Biochemist: The target is a 4'-phosphopantetheinyl transferase domain-containing protein from Lachnospiraceae.

Its sequence is: MHQISIYSFRMDGKKTKGAVLQQAVESYCRKNGCGNPEDSAWEVRKTDKGKPFFVNQPGRYLSVTDSGRTRMIALGDCPVGIDLQLPETRGGKNRTREEQCLVLAGRWFHPEESCWIAGAADFQTENGRCARKSLQQINSGTDIFSDVTGRFFQVWTGKEAYVKYTGSGIDRDFSRISVMDPAFPAVLSWFAVRAEDREGREKNALLCVCTGETAEIHMQRTWKT

The starting nanobody is: QVQLVESGGGVVQTGDSLMLSCTVSGHISSVNALGWFRQTPRKQREFVAAISLADGSTIYGNSVKGRFTVSRDNAKNMVYLRMNSLKPEDTAVYFCAVLLIYPRGGEYILIPLYWGQGTQVTVSS

Structural biologist: All the structures and binding effects here come from computed models of the complex, not from measurements.

Biochemist: What does R104E, in the binder's CDR3, do?

Structural biologist: It is predicted to be strongly deleterious. Arg104 hydrogen-bonds to the backbone of target Gly106 and Phe109, whereas the mutant has no reliable placement. Glutamate cannot donate such bonds, which may contribute. The starting design remains the template, our best so far.

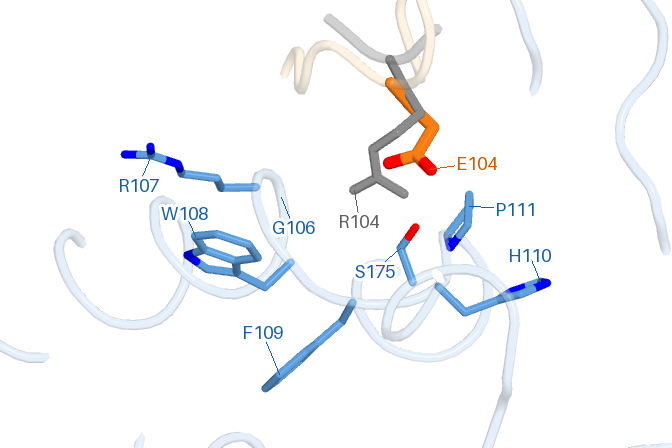
R104E overlaid on the earlier pose near target Gly106 and Phe109, with the old side chain gray, the new one orange and target residues blue. Only one of the repeated predictions is pictured each time, with dashes for its possible hydrogen bonds; some don't hold up in repeat predictions, and the text doesn't count them.

Biochemist: And S29T, in CDR1?

Structural biologist: Predicted binding is essentially unchanged. Both small hydroxyl side chains only graze target Glu99. Binder Ser30 gains a backbone hydrogen bond to that glutamate without evident benefit, so Ser29 stays.

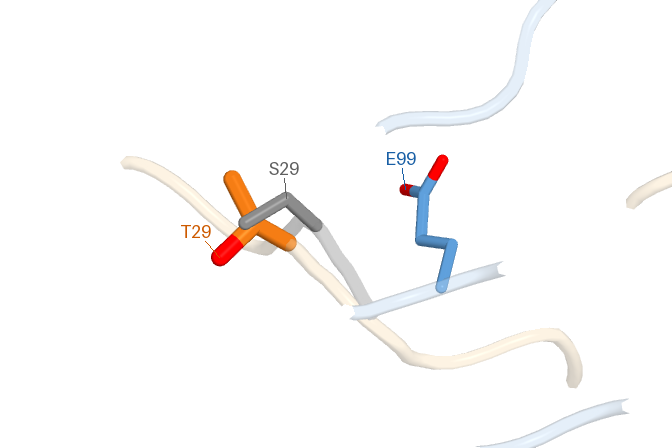
S29T beside target Glu99.

Biochemist: What about S30W, next door?

Structural biologist: It comes out far behind in the prediction. Ser30 lightly brushes target Glu98, Glu99 and Leu102, and with tryptophan no convincing complex forms. The large ring may not fit there.

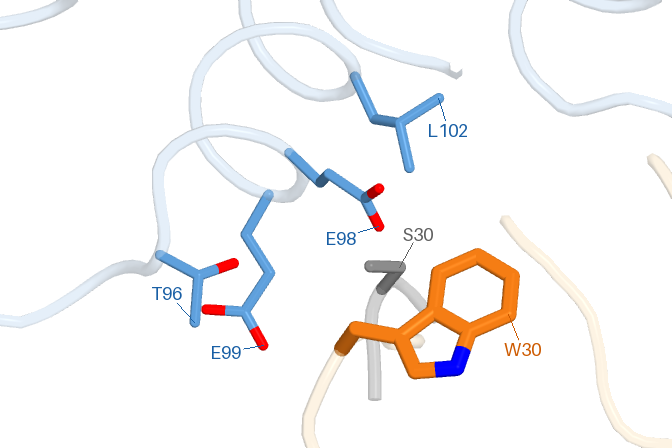
S30W overlaid on the earlier pose near target Glu98, Glu99 and Leu102.

Biochemist: How does I111L/L113I fare in CDR3?

Structural biologist: Predicted binding is greatly reduced. Binder Ile111 rests against target Ser114 and Cys115, and binder Leu113 against target Ala118 and Ala120. The mutant cannot be placed reliably. Both changes preserve hydrophobicity, so shape probably matters, though either could be responsible.

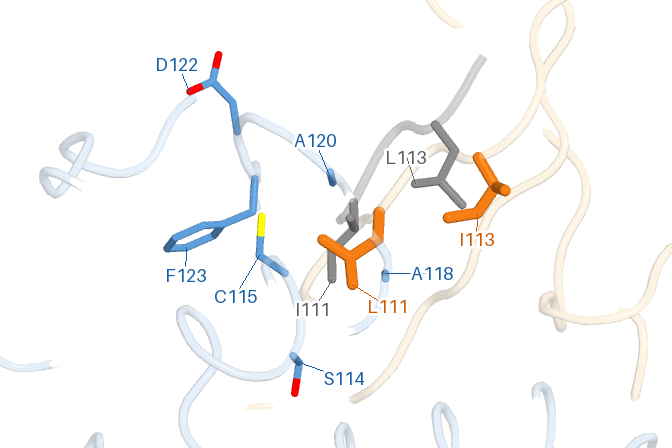
I111L/L113I near target Ser114, Cys115, Ala118 and Ala120.

Biochemist: What happens with R104K?

Structural biologist: This mutant comes out behind in the prediction, with no dependable binding mode. Lysine keeps the charge but lacks arginine's broad, flat hydrogen-bonding group, suggesting that charge alone is insufficient beside target Gly106 and Phe109.

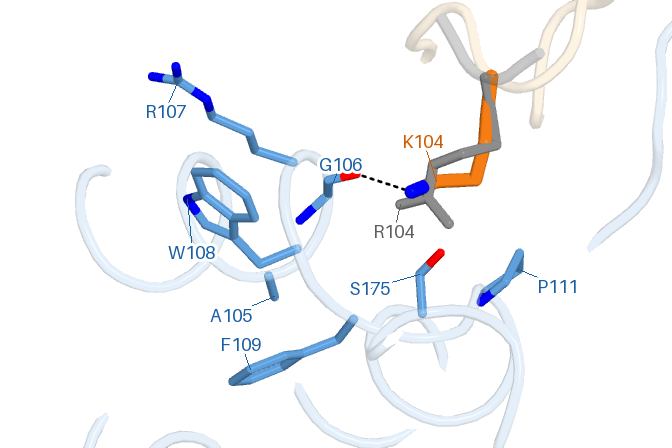
R104K near target Gly106, Phe109 and Pro111.

Biochemist: And Y102N, also in CDR3?

Structural biologist: That is predicted to be beneficial, and it becomes the template. Binder Tyr102 lies against target Leu102 and Gly106 and hydrogen-bonds to the leucine's backbone; asparagine keeps only the glycine contact. Elsewhere, binder Ser29 gains a hydrogen bond to target Glu99, and binder Val31 meets target Glu99 and Val103, while binder Leu113 loses its alanine contacts. The smaller residue may let CDR1 settle closer.

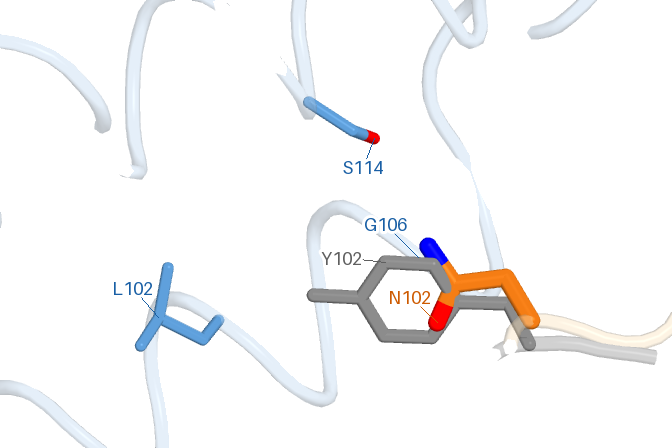
Y102N near target Leu102 and Gly106.

Biochemist: What does E107K do in the same loop?

Structural biologist: Predicted binding is sharply reduced. Glu107 sits against target Thr125, and the mutant's placement is uncertain. Reversed charge or extra length may be responsible, but that contact alone doesn't explain it.

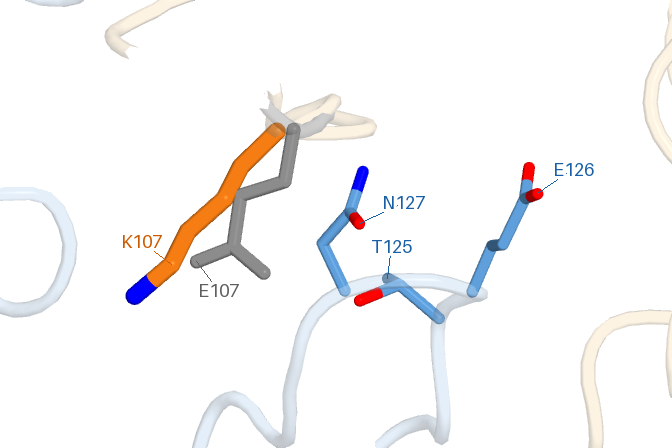
E107K near target Thr125, Glu126 and Asn127.

Biochemist: How about V31I, in CDR1?

Structural biologist: Predicted binding is improved, and the change joins the template. Valine touches target Arg95, Glu99 and Val103; isoleucine touches target Glu99, Leu102 and Val103. Its extra carbon plausibly covers more of this helix's hydrophobic face.

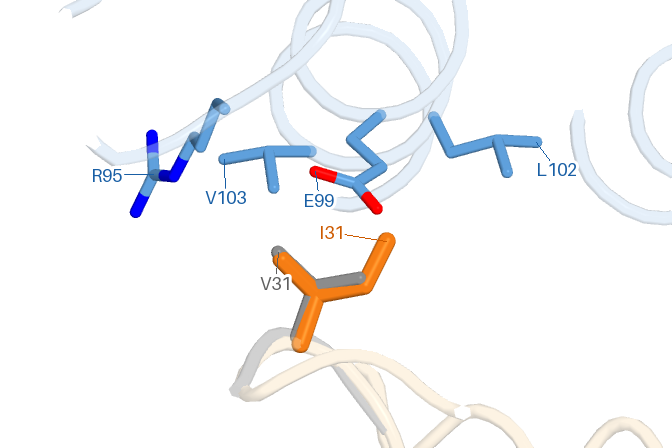
V31I near target Arg95, Glu99, Leu102 and Val103.

Biochemist: And the CDR3 pair R104W/L110F?

Structural biologist: It falls far behind in the prediction, without a credible pose. In the current template, Arg104 leans on target Pro111. Binder Leu110 pairs backbone to backbone with target Gln124 and lies along that strand through Glu126. Phenylalanine might crowd the pairing, but the two effects aren't separated.

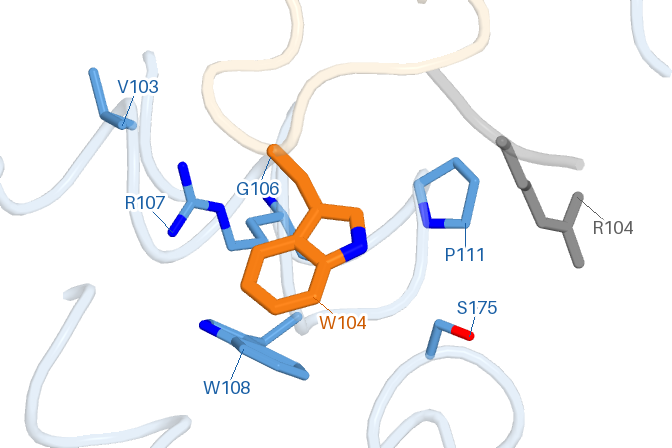
R104W overlaid on the earlier pose near target Gly106, Pro111 and Ser175.

Biochemist: What about S57D, in CDR2?

Structural biologist: It is predicted to be neutral. Neither residue makes a consistent target contact, which probably explains why the added charge is tolerated. The template keeps serine.

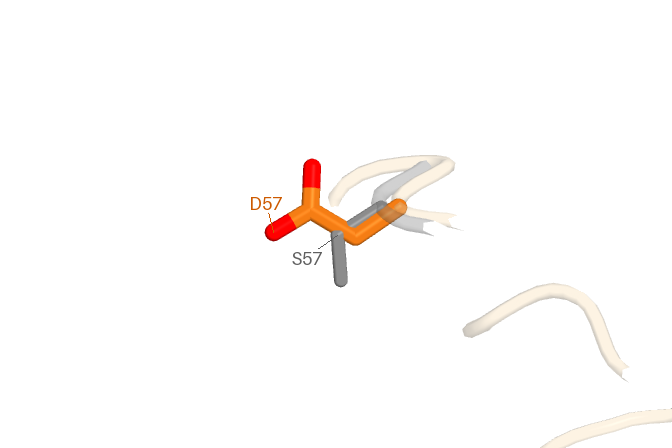
S57D, with no target residue close enough to be drawn.

Biochemist: What comes of I101V/R104W, both in CDR3?

Structural biologist: The pair is predicted to be highly deleterious. Binder Ile101 has no regular target partner, Arg104 touches target Pro111, and the mutant finds no reliable pose. Ile101 might support the loop's shape, but neither change can be singled out.

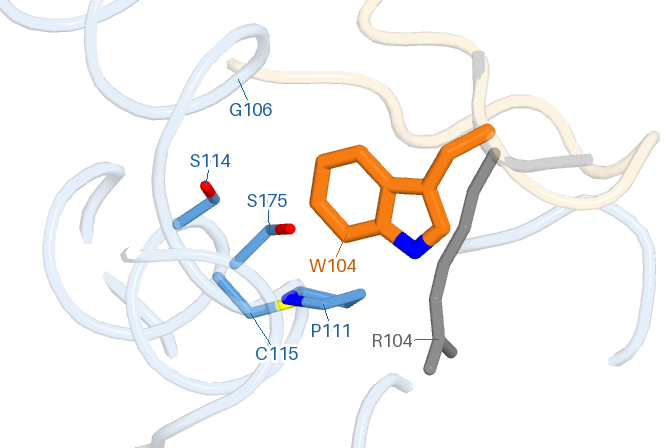
R104W near target Gly106, Pro111 and Ser175.

Biochemist: And R104F alone?

Structural biologist: Predicted binding is heavily reduced. Arginine's contact with target Pro111 gives way to an unconvincing complex. Aromatic rings often stack on proline, but a ring alone apparently isn't enough in this template.

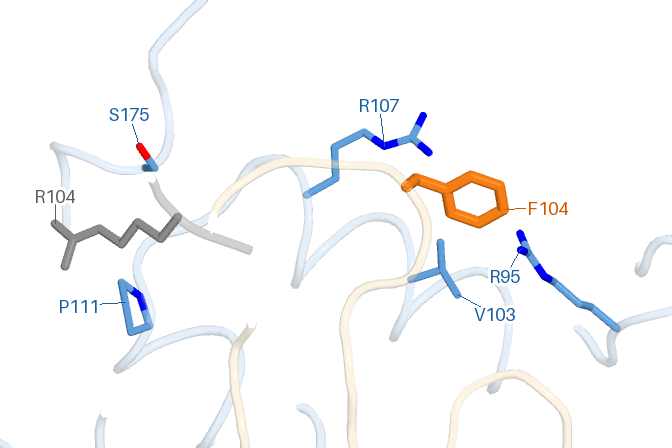
R104F overlaid on the earlier pose near target Arg107, Pro111 and Ser175.

Biochemist: How does Y108G fare, further along CDR3?

Structural biologist: It lands far behind in the prediction. Tyr108 lies against target Glu126, and their backbones hydrogen-bond. The mutant has no trustworthy placement. Glycine could still make backbone bonds, so lost packing or added flexibility is the likelier cause.

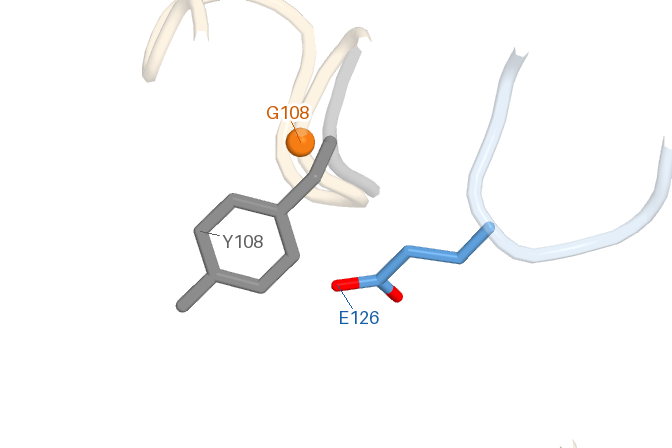
Y108G beside target Glu126.

Biochemist: What about I31V/I101L, spanning CDR1 and CDR3?

Structural biologist: Together they are predicted to be strongly deleterious. Binder Val31 trades target Leu102 for Arg95, and framework Phe37 loses target Gln124. Neither residue at binder position 101 holds a steady target contact. Undoing V31I probably costs something, and leucine may add an indirect penalty.

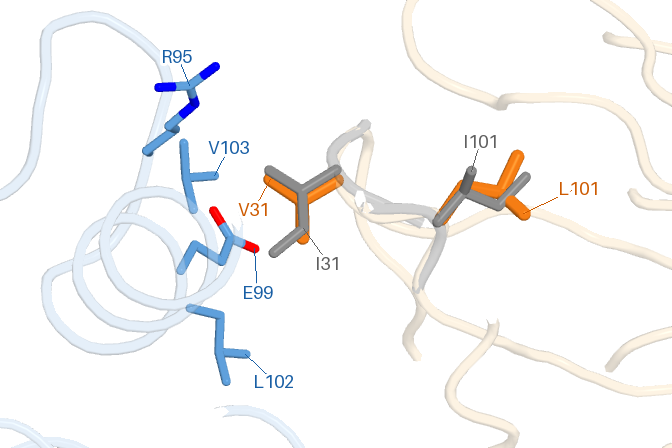
I31V/I101L with target Arg95, Glu99, Leu102 and Val103.

Biochemist: And N32Y/R104W, in the same two loops?

Structural biologist: This mutant comes out ahead in the prediction and becomes the template. Where arginine touches target Pro111, tryptophan spreads across target His110, Pro111, Ser175 and Arg176. Binder Asn32 has no steady partner, and tyrosine only skims target Leu102. Binder Ile31, Gln44 and Leu113 gain contacts with target Arg95, Cys130 and Ala118, respectively. The broad ring seems to suit this patch, yet both other Trp104 mutants fall far behind, so the credit belongs to the pair.

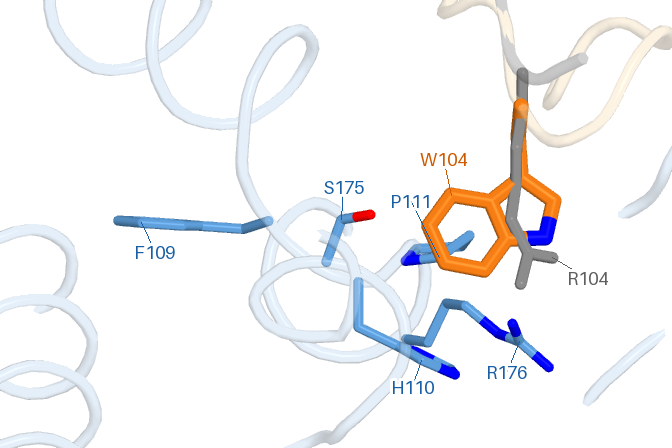
R104W near target His110, Pro111, Ser175 and Arg176.

Biochemist: What does Y108Q do?

Structural biologist: Predicted binding is greatly reduced. The nanobody adopts a different pose, and instead of pairing with target Glu126, the new glutamine hydrogen-bonds to the backbone of target Asp66. As with glycine, this suggests that tyrosine helps hold CDR3 in place.

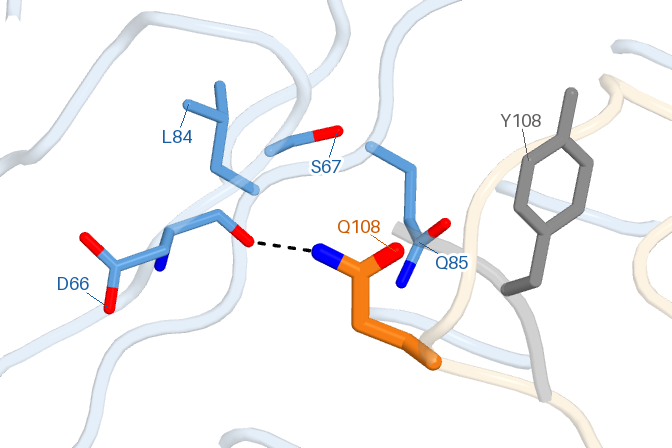
Y108Q with the old binder overlaid on the new pose, near target Asp66, Ser67, Leu84 and Gln85.

Biochemist: And L100Y, in CDR3?

Structural biologist: It comes out far behind in the prediction. Both residues press against target Leu102, and tyrosine adds a hydrogen bond to its backbone. Binder Tyr32 also closes on that leucine, but binder Gln44 and Leu113 lose target Cys130 and Ala120, respectively. The extra bulk may tilt the nanobody, outweighing the local gains.

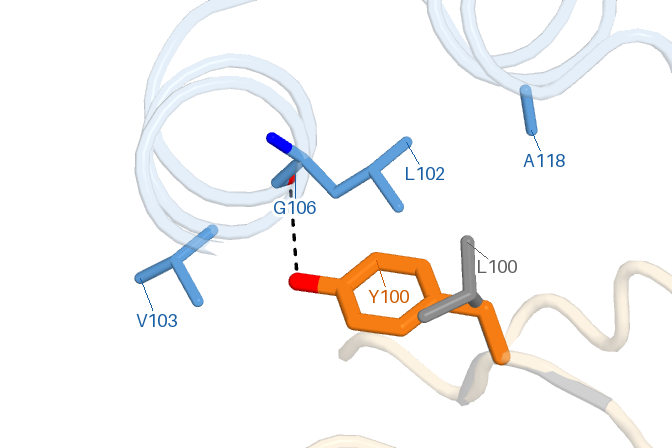
L100Y near target Leu102, Val103, Gly106 and Ala118.

Biochemist: Which design is best overall?

Structural biologist: The one carrying V31I/N32Y/Y102N/R104W. Its predicted binding is greatly improved over the start, and its interface is modelled with confidence.

Its sequence is: QVQLVESGGGVVQTGDSLMLSCTVSGHISSIYALGWFRQTPRKQREFVAAISLADGSTIYGNSVKGRFTVSRDNAKNMVYLRMNSLKPEDTAVYFCAVLLINPWGGEYILIPLYWGQGTQVTVSS

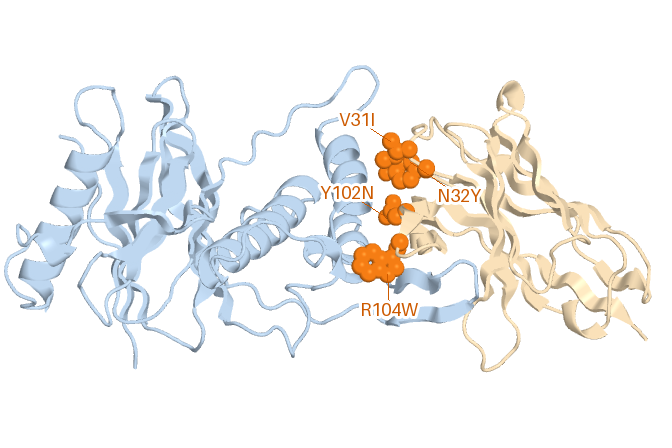
The final complex, with the target pale blue, the binder pale orange and side chains that differ from the start as orange spheres.

Biochemist: So what does this target want from a binder?

Structural biologist: The predictions favor a CDR3 whose Tyr108 and Leu110 pair with the backbone of target Glu126 and Gln124, with binder Glu107 alongside. Binder Phe37, Arg45, Phe47, Ile59 and Asn62 also meet the target's Gln124 to Asn127 stretch, though none is varied here. Aliphatic side chains at binder positions 100, 109, 111 and 113 cover the neighbouring, largely helical surface.

They also favor isoleucine at binder position 31 against target Leu102 and Val103, the smaller asparagine over tyrosine at binder position 102, and binder Trp104 over target Pro111 when accompanied by Tyr32 in CDR1.

On the binder, they argue against glutamate, lysine or phenylalanine at 104, tryptophan at 30, tyrosine at 100, lysine at 107, and removing the ring at 108. Even exchanging isoleucine and leucine between 111 and 113 is predicted to be costly, so matching shape appears to matter as well as matching chemistry.